# Nanobody substitutions against SecB

The target was the preprotein translocase subunit SecB from Thermotogae.

Target sequence: MSVSLDLDDPELEYRRADNGCLLGLLSLSVKVRGRSGRKIALKLDATIKGRFEAPENMEDKTFEDFCMISGTATLIPLLRATIISFTSQAGMNPPIRIPLINVPQSLSKTTLSEKREKNRE

Starting nanobody, numbered sequentially along the chain: QVQLVESGGGLVQAGGSLRLSCAASGYTLFYAPMGWYRQAPGKERELVAGIKYISRSTYYADSVKGRFTISRDNAKNTVYLQMNSLKPEDTAVYYCAAESKSRGRTTYWGQGTQVTVSS

Predicted structure:
């Protein structure tokens, strides 16, 4: 069975509430398709949503960046776990998983560890 | 604020190669899908190639498949279009585009770079 996984880039809707606080809703979606020959053997569409809040003294652009970068980094592992769980329960071995994804840090120059080429036991 | 800067266009003989670059600035374009469109005189702007940020899934127009390759360097928020085996019908203004999915959906466009393929 061949498998395709298409993880969409995140979508953010946010607003400043009347009390000045920032409210954001971040959505992350994935489509998984498994094919056996010409037949679709697996069709999975999933969306995870996260709510984020910030105090009134945060600038709109800072909140937007926080949600798009740190918010996405928070949601990816949760969505990954959901896909693993669902495909395992469907009898797939190994289960399907969203691969590791580097988080962009160009604004702060924060660097993820480059030791991802570790040995596994 | 949000800005797309293209480079790499020019004049090239048929069969030649060019590499276009597009640097995106503005943090609202993090995670944005990006791509290249082209418009020849008297024709509608058409999608040439696109690439997603996270999955790096790529899309190509049938007319360029196998000849053009899109890639991106997410650390630099820059997208590249390697154009090989160029044909006169590839002559067009090439536009970089990015789709912001923050606060609704907005497509941002570069100013365009001319690609001319002589026979």
């Amino acid at each position: 069975m061949s498998v395709s996984l298409d993880l969409d880039d995140p979508e953010l809707e946010y607003r400043r509430a009347d009390n000045g606080c920032l409210l954001g809703l971040l959505s992350l979606s994935v489509k998984v398709r498994g094919r056996s020959g010409r037949k679709i053997a697996l069709k999975l569409d999933a969306t995870i949503k996260g709510r984020f809040e910030a105090p009134e003294n945060m600038e709109d652009k800072t909140f937007e960046d926080f949600c798009m970068i740190s918010g996405t980094a928070t949601l990816i592992p949760l969505l990954r776990a959901t896909i693993i769980s669902f495909t395992s329960q469907a009898g797939m071995n190994p289960p399907i998983r969203i691969p590791l994804i580097n988080v962009p840090q160009s604004l702060s120059k924060t660097t993820l560890s480059e030791k991802r080429e570790k040995n596994r036991e | 604020q949000v800005q797309l800067v293209e480079s790499g266009g020019g004049l090239v003989q048929a069969g030649g190669s060019l590499r276009l670059s597009c640097a995106a600035s503005g943090y609202t374009l993090f995670y944005a899908p990006m791509g290249w469109y082209r418009q020849a005189p008297g024709k509608e702007r058409e999608l040439v190639a696109g690439i997603k940020y996270i999955s790096r899934s790529t899309y190509y127009a049938d007319s360029v498949k196998g000849r053009f390759t899109i890639s991106r360097d997410n650390a630099k928020n820059t997208v590249y279009l390697q154009m090989n085996s160029l044909k006169p019908e590839d002559t067009a203004v090439y536009y970089c585009a990015a789709e912001s999915k923050s606060r609704g959906r907005t497509t941002y466009w570069g100013q365009g770079t001319q690609v001319t393929v002589s026979s």

All structures and binding outcomes described here were computed by a predictive model rather than measured.

Round 1. With I54P in CDR2 and G104L in CDR3, predicted binding was weaker. The binder's I54 had packed against target L7 and I101 and hydrogen-bonded to target D9 through its backbone, while G104 had no stable contact. Proline lacks a backbone NH, which may have mattered, but the variant could not be placed reliably. The starting design remained the parent sequence.

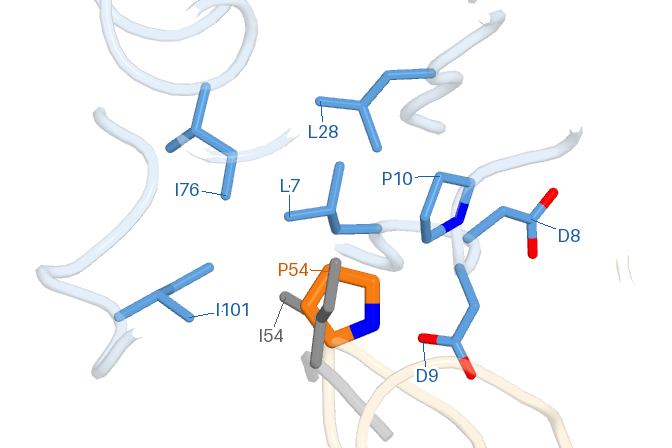
I54P overlaid on the earlier pose near target L7, D9 and I101, with the old side chain gray, the new one orange and target residues blue. The close-ups each come from a single predicted structure, whose polar contacts are dashed; the text goes by what most predictions agree on, which may be fewer bonds.

Round 2. The CDR2 substitutions K52R and S57E were predicted to weaken binding. K52 had formed salt bridges with target D6 and D8, and S57 had grazed D6. No reliable pose emerged. Since arginine preserved the positive charge, a plausible culprit was the glutamate introduced beside an acidic patch. Neither was kept.

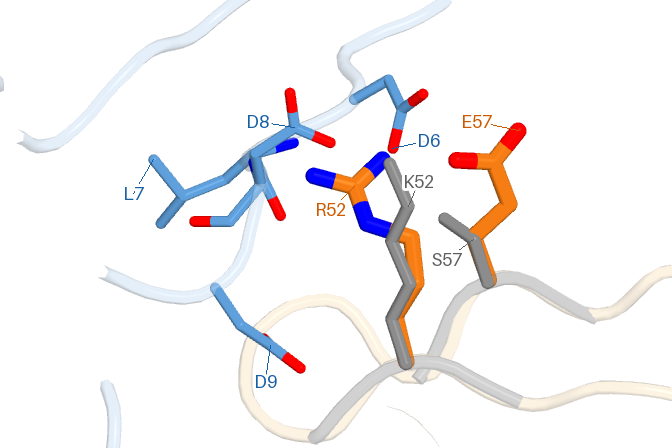
K52R and S57E overlaid on the earlier pose beside target D6, L7, D8 and D9.

Round 3. Y53W and Y59K, both in CDR2, made predicted binding much stronger. W53 retained the backbone hydrogen bond to target D9 and packed against P10 and M68, where tyrosine had rested on P104. The pose shifted: binder Y31 left target T72 and gained a hydrogen bond to D65, and binder I54 reached V103. Position 59 made no lasting contact either way, so the broader nonpolar ring was the likelier cause, though it was not tested alone. This variant became the parent sequence.

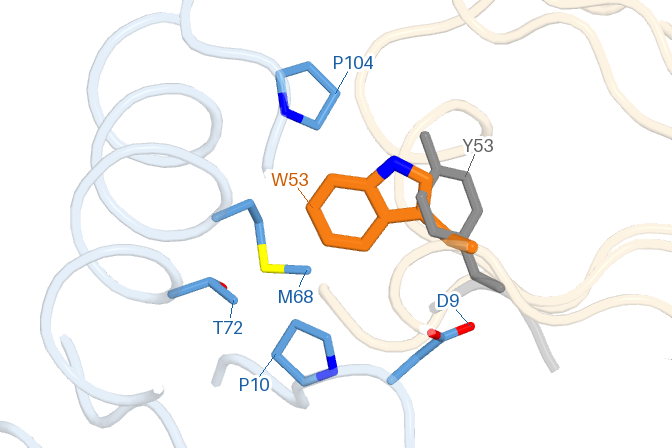
Y53W among target D9, P10, M68, T72 and P104.

Round 4. W53R in CDR2 and K101G in CDR3 weakened predicted binding sharply, and the model found no dependable pose. The pair removed both the ring against target P10 and M68 and the lysine's salt bridge to target E11. Either loss could have been responsible, and the parent sequence stood.

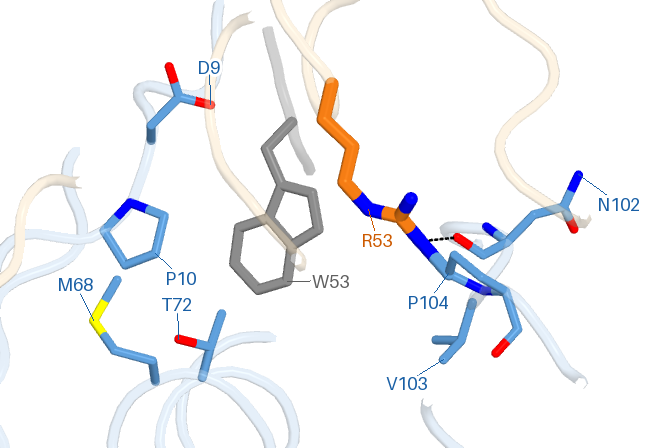
W53R near target D9, P10, M68, T72 and P104.

Round 5. After A32Y and P33H in CDR1, predicted binding was weaker. P33 had packed on target D9, which H33 only brushed, and Y32 lost even the alanine's marginal contact there. The pose moved and some contacts formed elsewhere. The larger side chains may have fitted poorly at this spot, and both were dropped.

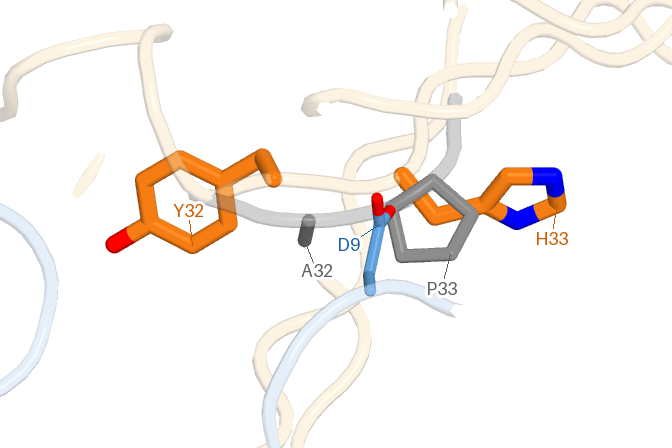
P33H and A32Y beside target D9.

Round 6. K101R alone, in CDR3, was predicted to strengthen binding. The lysine had paired with target E11. Arginine still packed on E11 but formed a salt bridge with D8, along with hydrogen bonds to the D9 backbone and, through its own backbone, to that of L12. Its guanidinium group can donate hydrogen bonds in several directions, which probably suited this acidic loop. R101 entered the parent sequence.

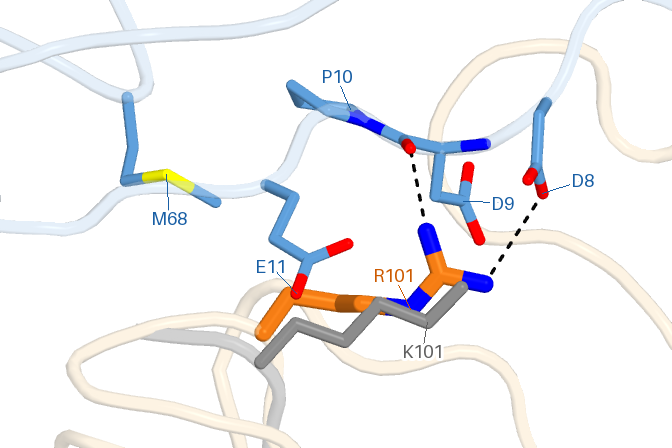
K101R among target D8, D9, P10, E11 and M68.

Round 7. Combining S57R in CDR2 with R105W in CDR3 gave much weaker predicted binding. R57 gained salt bridges to target D6 and D8, but binder K52 lost its own to D6 as the pose shifted. W105 made no stable contact, whereas R105 had paired with target E11. The new salt bridges may have displaced an existing one instead of adding to it. The variant was discarded.

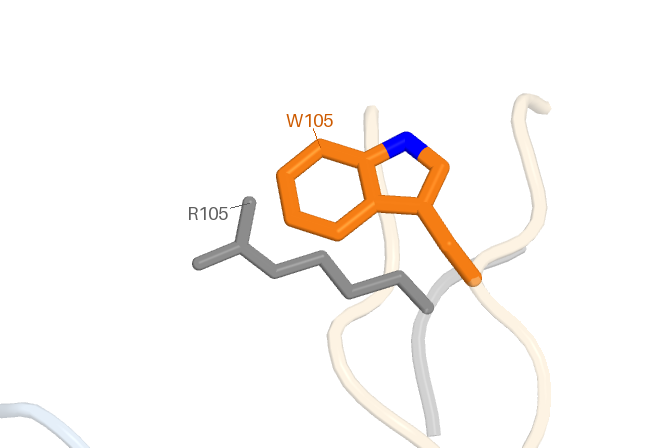
R105W, with the old binder overlaid on the new pose and no target residue near enough to draw.

Round 8. S55T in CDR2 and S102I in CDR3 strengthened predicted binding. T55 packed on target L7, which serine had only skimmed. I102 gave up the serine's hydrogen bond to target E64 but lay against L12, Y14, E64 and M68, a largely nonpolar patch spanning strand and helix. Both substitutions added nonpolar surface, a likely source of the gain, and they passed together into the parent sequence.

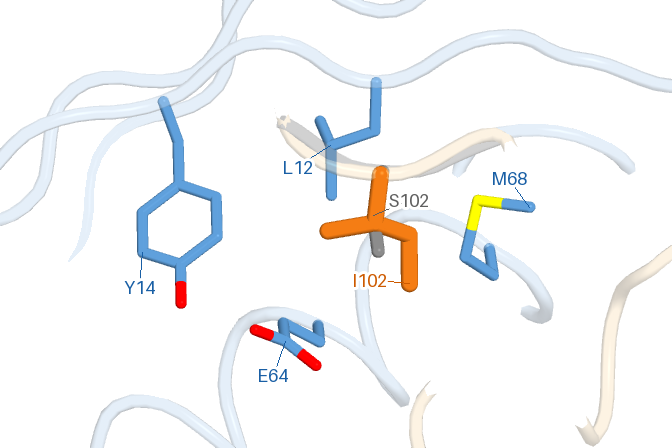
S102I against target L12, Y14, E64 and M68.

Round 9. F30V in CDR1 and R56G in CDR2 left predicted binding essentially unchanged. F30 had packed on target S106 and L107, while valine scarcely reached L107. Glycine lost the arginine's faint contact with target P104. These contacts appeared to contribute little, and the parent sequence was retained.

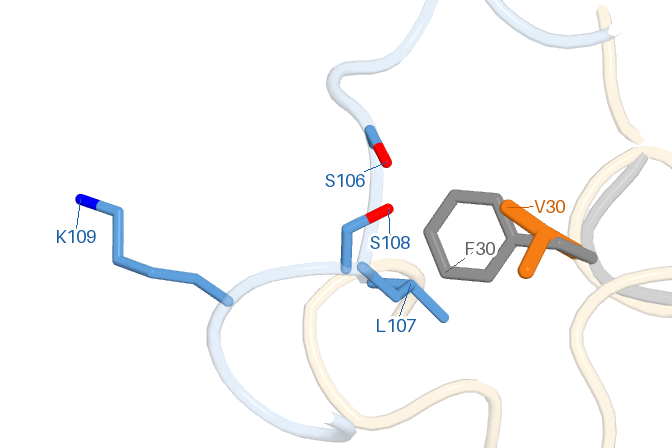
F30V beside target S106, L107, S108 and K109.

Round 10. F30V by itself also made little difference to predicted binding. Valine had no persistent target contact, and binder framework residue N74 came away from target P104. This supported the view that the CDR1 phenylalanine was dispensable, but gave no gain to carry forward.

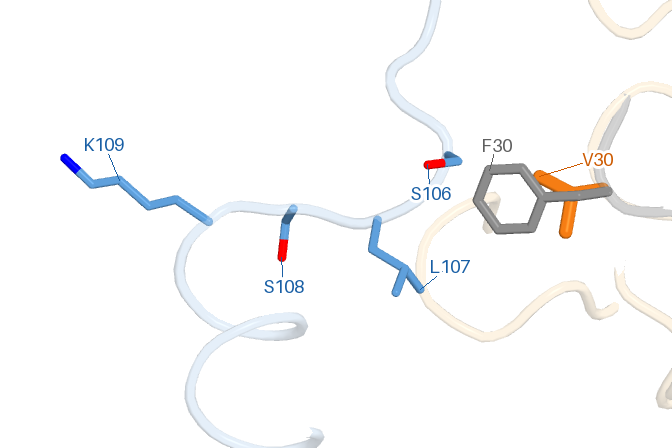
The single substitution F30V near target residues S106 through K109.

Round 11. With F30R in CDR1 and I54V in CDR2, predicted binding stayed level. R30 traded packing on target S106 and L107 for a salt bridge to D65. V54 kept the backbone hydrogen bond to target D9 but packed on P10 instead of D9, T72, I101 and V103. A smaller branched hydrophobe seemed acceptable, although the new salt bridge could have masked a cost. Neither was adopted.

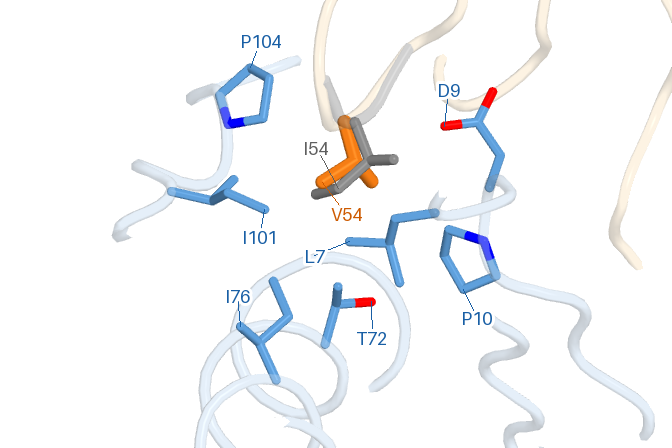
I54V among target L7, D9, P10, T72, I76 and I101.

Round 12. The CDR3 pair I102S and R105D was predicted to weaken binding greatly. Serine lost the isoleucine's packing and only grazed target L12 and E13, and aspartate lost the arginine's salt bridges to D8 and E11. Binder R101 also let go of target D8, and binder R103 of L12 and Y14. Lost packing and a negative charge near acidic residues probably combined to loosen the loop. The parent sequence stayed.

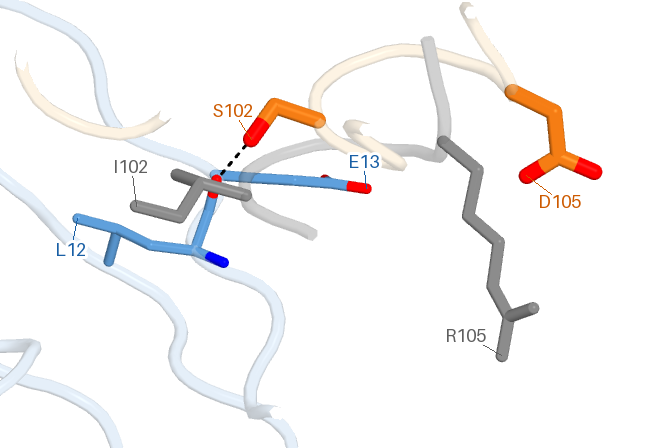
I102S and R105D near target L12 and E13, with the old binder overlaid on the new pose.

Round 13. Reverting CDR3 with R101K had no clear effect on predicted binding. Lysine packed along target D9, P10 and E11 and kept the backbone pairing with L12, while binder K52 took over the salt bridge to D8. That compensation may explain why arginine's advantage in round 6 did not recur in this background. R101 was retained.

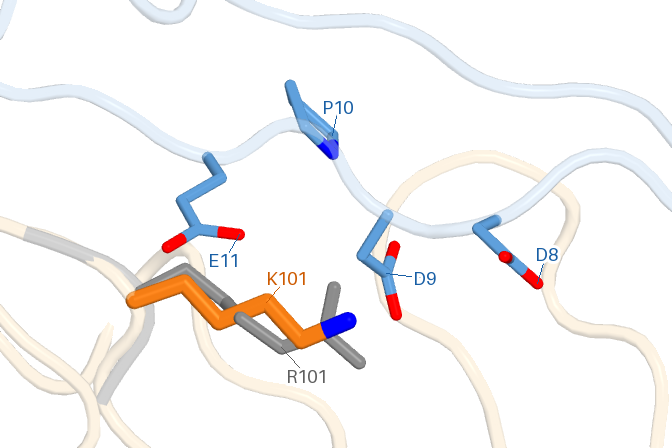
R101K beside target D8, D9, P10 and E11.

Round 14. For F30I in CDR1 with R56G in CDR2, predicted binding was about the same. Isoleucine kept the packing on target L107 but not S106, and G56 again made no lasting contact. Both positions appeared permissive, and the parent sequence did not change.

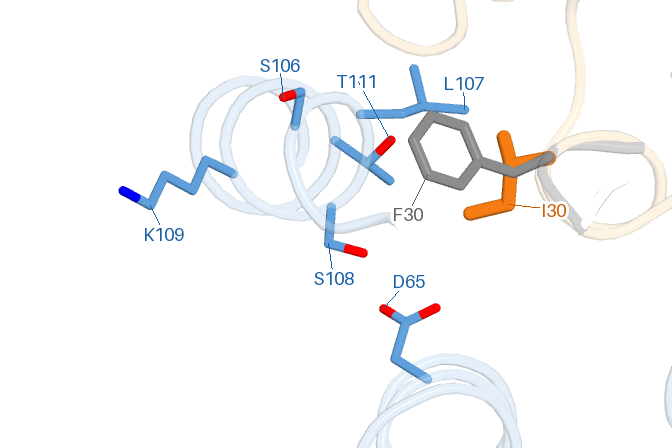
F30I near target D65, S106, L107 and K109.

Round 15. P33I in CDR1 and R103D in CDR3 produced far weaker predicted binding, with no trustworthy pose. P33 had rested on target D9, while R103 had packed on Y14 and paired backbones with L12. Losing the proline could have altered CDR1, or the aspartate could have been repelled by the acidic target. Both were rejected.

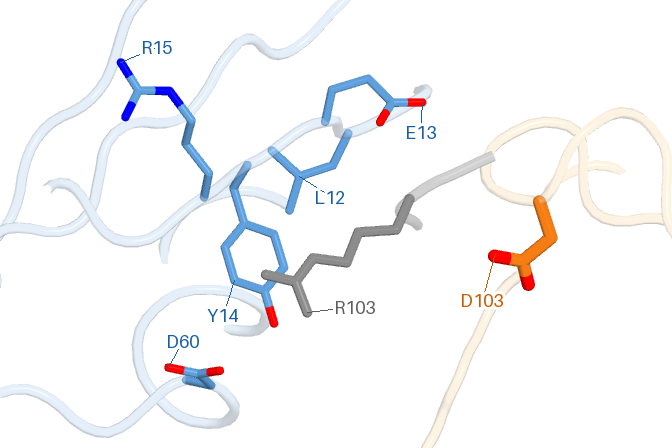
R103D overlaid on the earlier pose near target L12, E13, Y14, R15 and D60.

Round 16. F30L in CDR1 and R103G in CDR3 held predicted binding steady and were not carried forward. Leucine made only glancing contact with target S106. Glycine lost the packing on target Y14 but preserved the backbone hydrogen bond to L12. The arginine side chain thus looked expendable, suggesting that round 15 reflected the added negative charge, P33I or both.

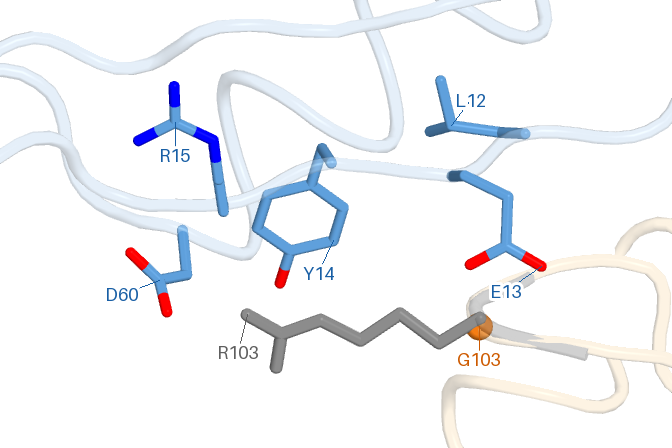
R103G near target L12, E13, Y14, R15 and D60.

Round 17. K52Y in CDR2 and R105Y in CDR3 left predicted binding much as it was. Y52 packed on target D8 and D9, giving up a salt bridge to D6 and a hydrogen bond to the L7 backbone. Y105 packed on target E11 in place of salt bridges to D8 and E11. Ring packing may have offset those losses, so neither positive charge seemed essential. The parent sequence was kept.

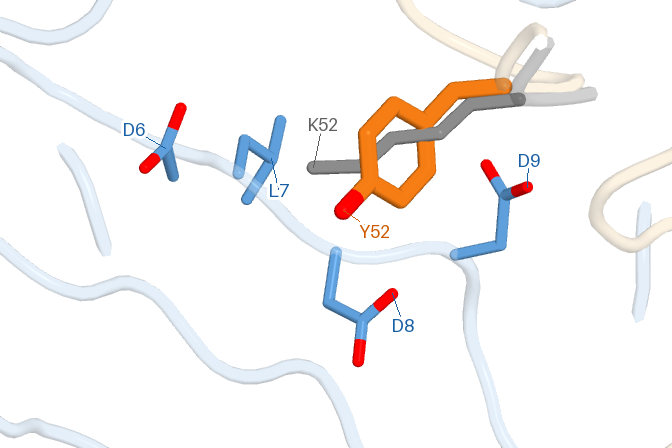
K52Y beside target D6, L7, D8 and D9.

Round 18. The CDR2 substitutions I54N and T55S were predicted to weaken binding. Asparagine lost the isoleucine's packing and its backbone hydrogen bond to target D9, only brushing L7 and I101. Serine lost contact with L7, and the pose shifted. Given the tolerance of valine in round 11, this area seemed to prefer nonpolar side chains, though the substitutions were not separated. Neither was kept.

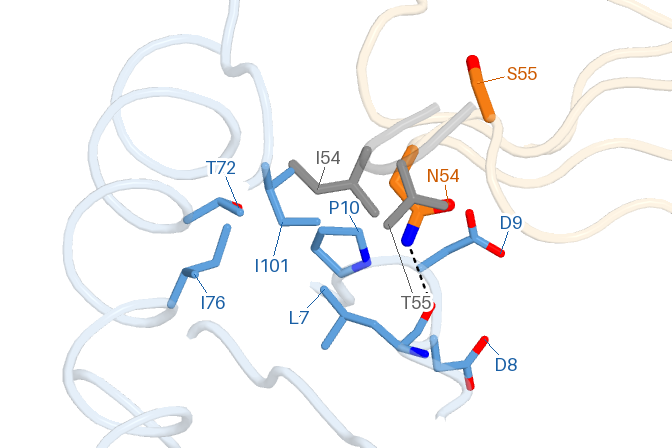
I54N and T55S among target L7, D9, P10, T72, I76 and I101.

Round 19. Y31D in CDR1 barely altered predicted binding. Tyrosine had hydrogen-bonded to target D65 and packed on D65, M68 and I69. Aspartate kept only the M68 packing and sat near the like-charged D65. The contacts did not explain this tolerance, and Y31 stayed in the parent sequence.

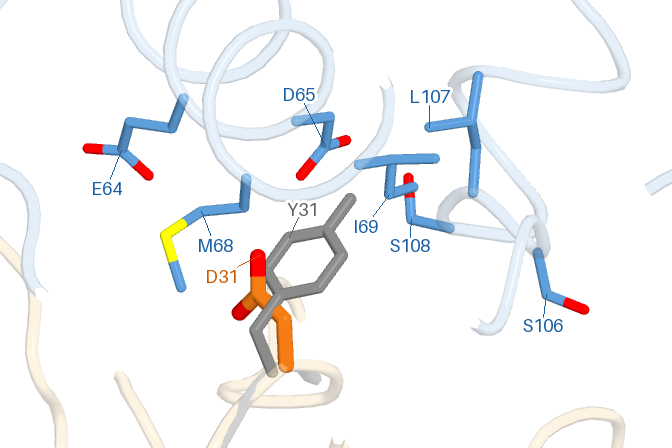
Y31D near target E64, D65, M68, I69 and L107.

The best design overall came from round 8 and carried Y53W, S55T, Y59K, K101R and S102I. Its interface was modelled with confidence, and its predicted binding was much stronger than that of the starting nanobody.

Final sequence: QVQLVESGGGLVQAGGSLRLSCAASGYTLFYAPMGWYRQAPGKERELVAGIKWITRSTKYADSVKGRFTISRDNAKNTVYLQMNSLKPEDTAVYYCAAESRIRGRTTYWGQGTQVTVSS

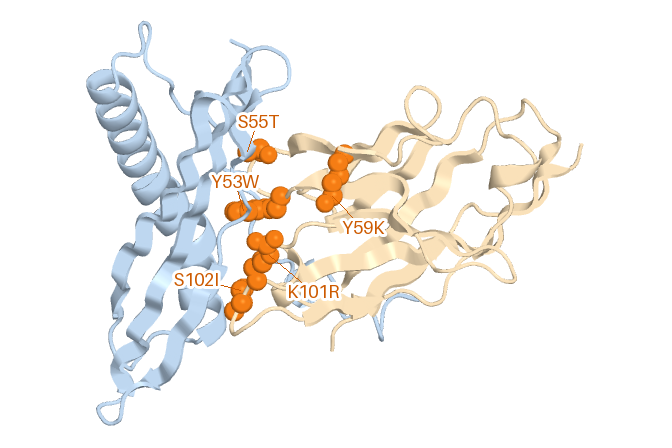
The whole final complex, with the target pale blue, the binder pale orange and side chains that differ from the start as orange spheres.

The predictions favored a binder that followed the target's acidic D6 to E13 stretch with backbone hydrogen bonds, from binder positions 53 and 54 to D9 and from 101 and 103 to L12, and filled the nonpolar patches alongside. The preferred side chains were tryptophan at 53 against target P10 and M68, a branched hydrophobe at 54, threonine at 55 against L7, and isoleucine at 102 against L12, Y14 and M68. Position 101 favored a positive charge, with arginine at least as good as lysine. Binder positions 52 and 105 accepted tyrosine in place of their basic residues, and 30, 31 and 56 were forgiving.

The predictions argued against acidic residues at binder positions 57, 103 and 105, arginine at 53 or 57, glycine at 101, proline or asparagine at 54, serine at 102, tryptophan at 105, and replacing P33. Each was tested alongside another substitution, so these cautions remained provisional.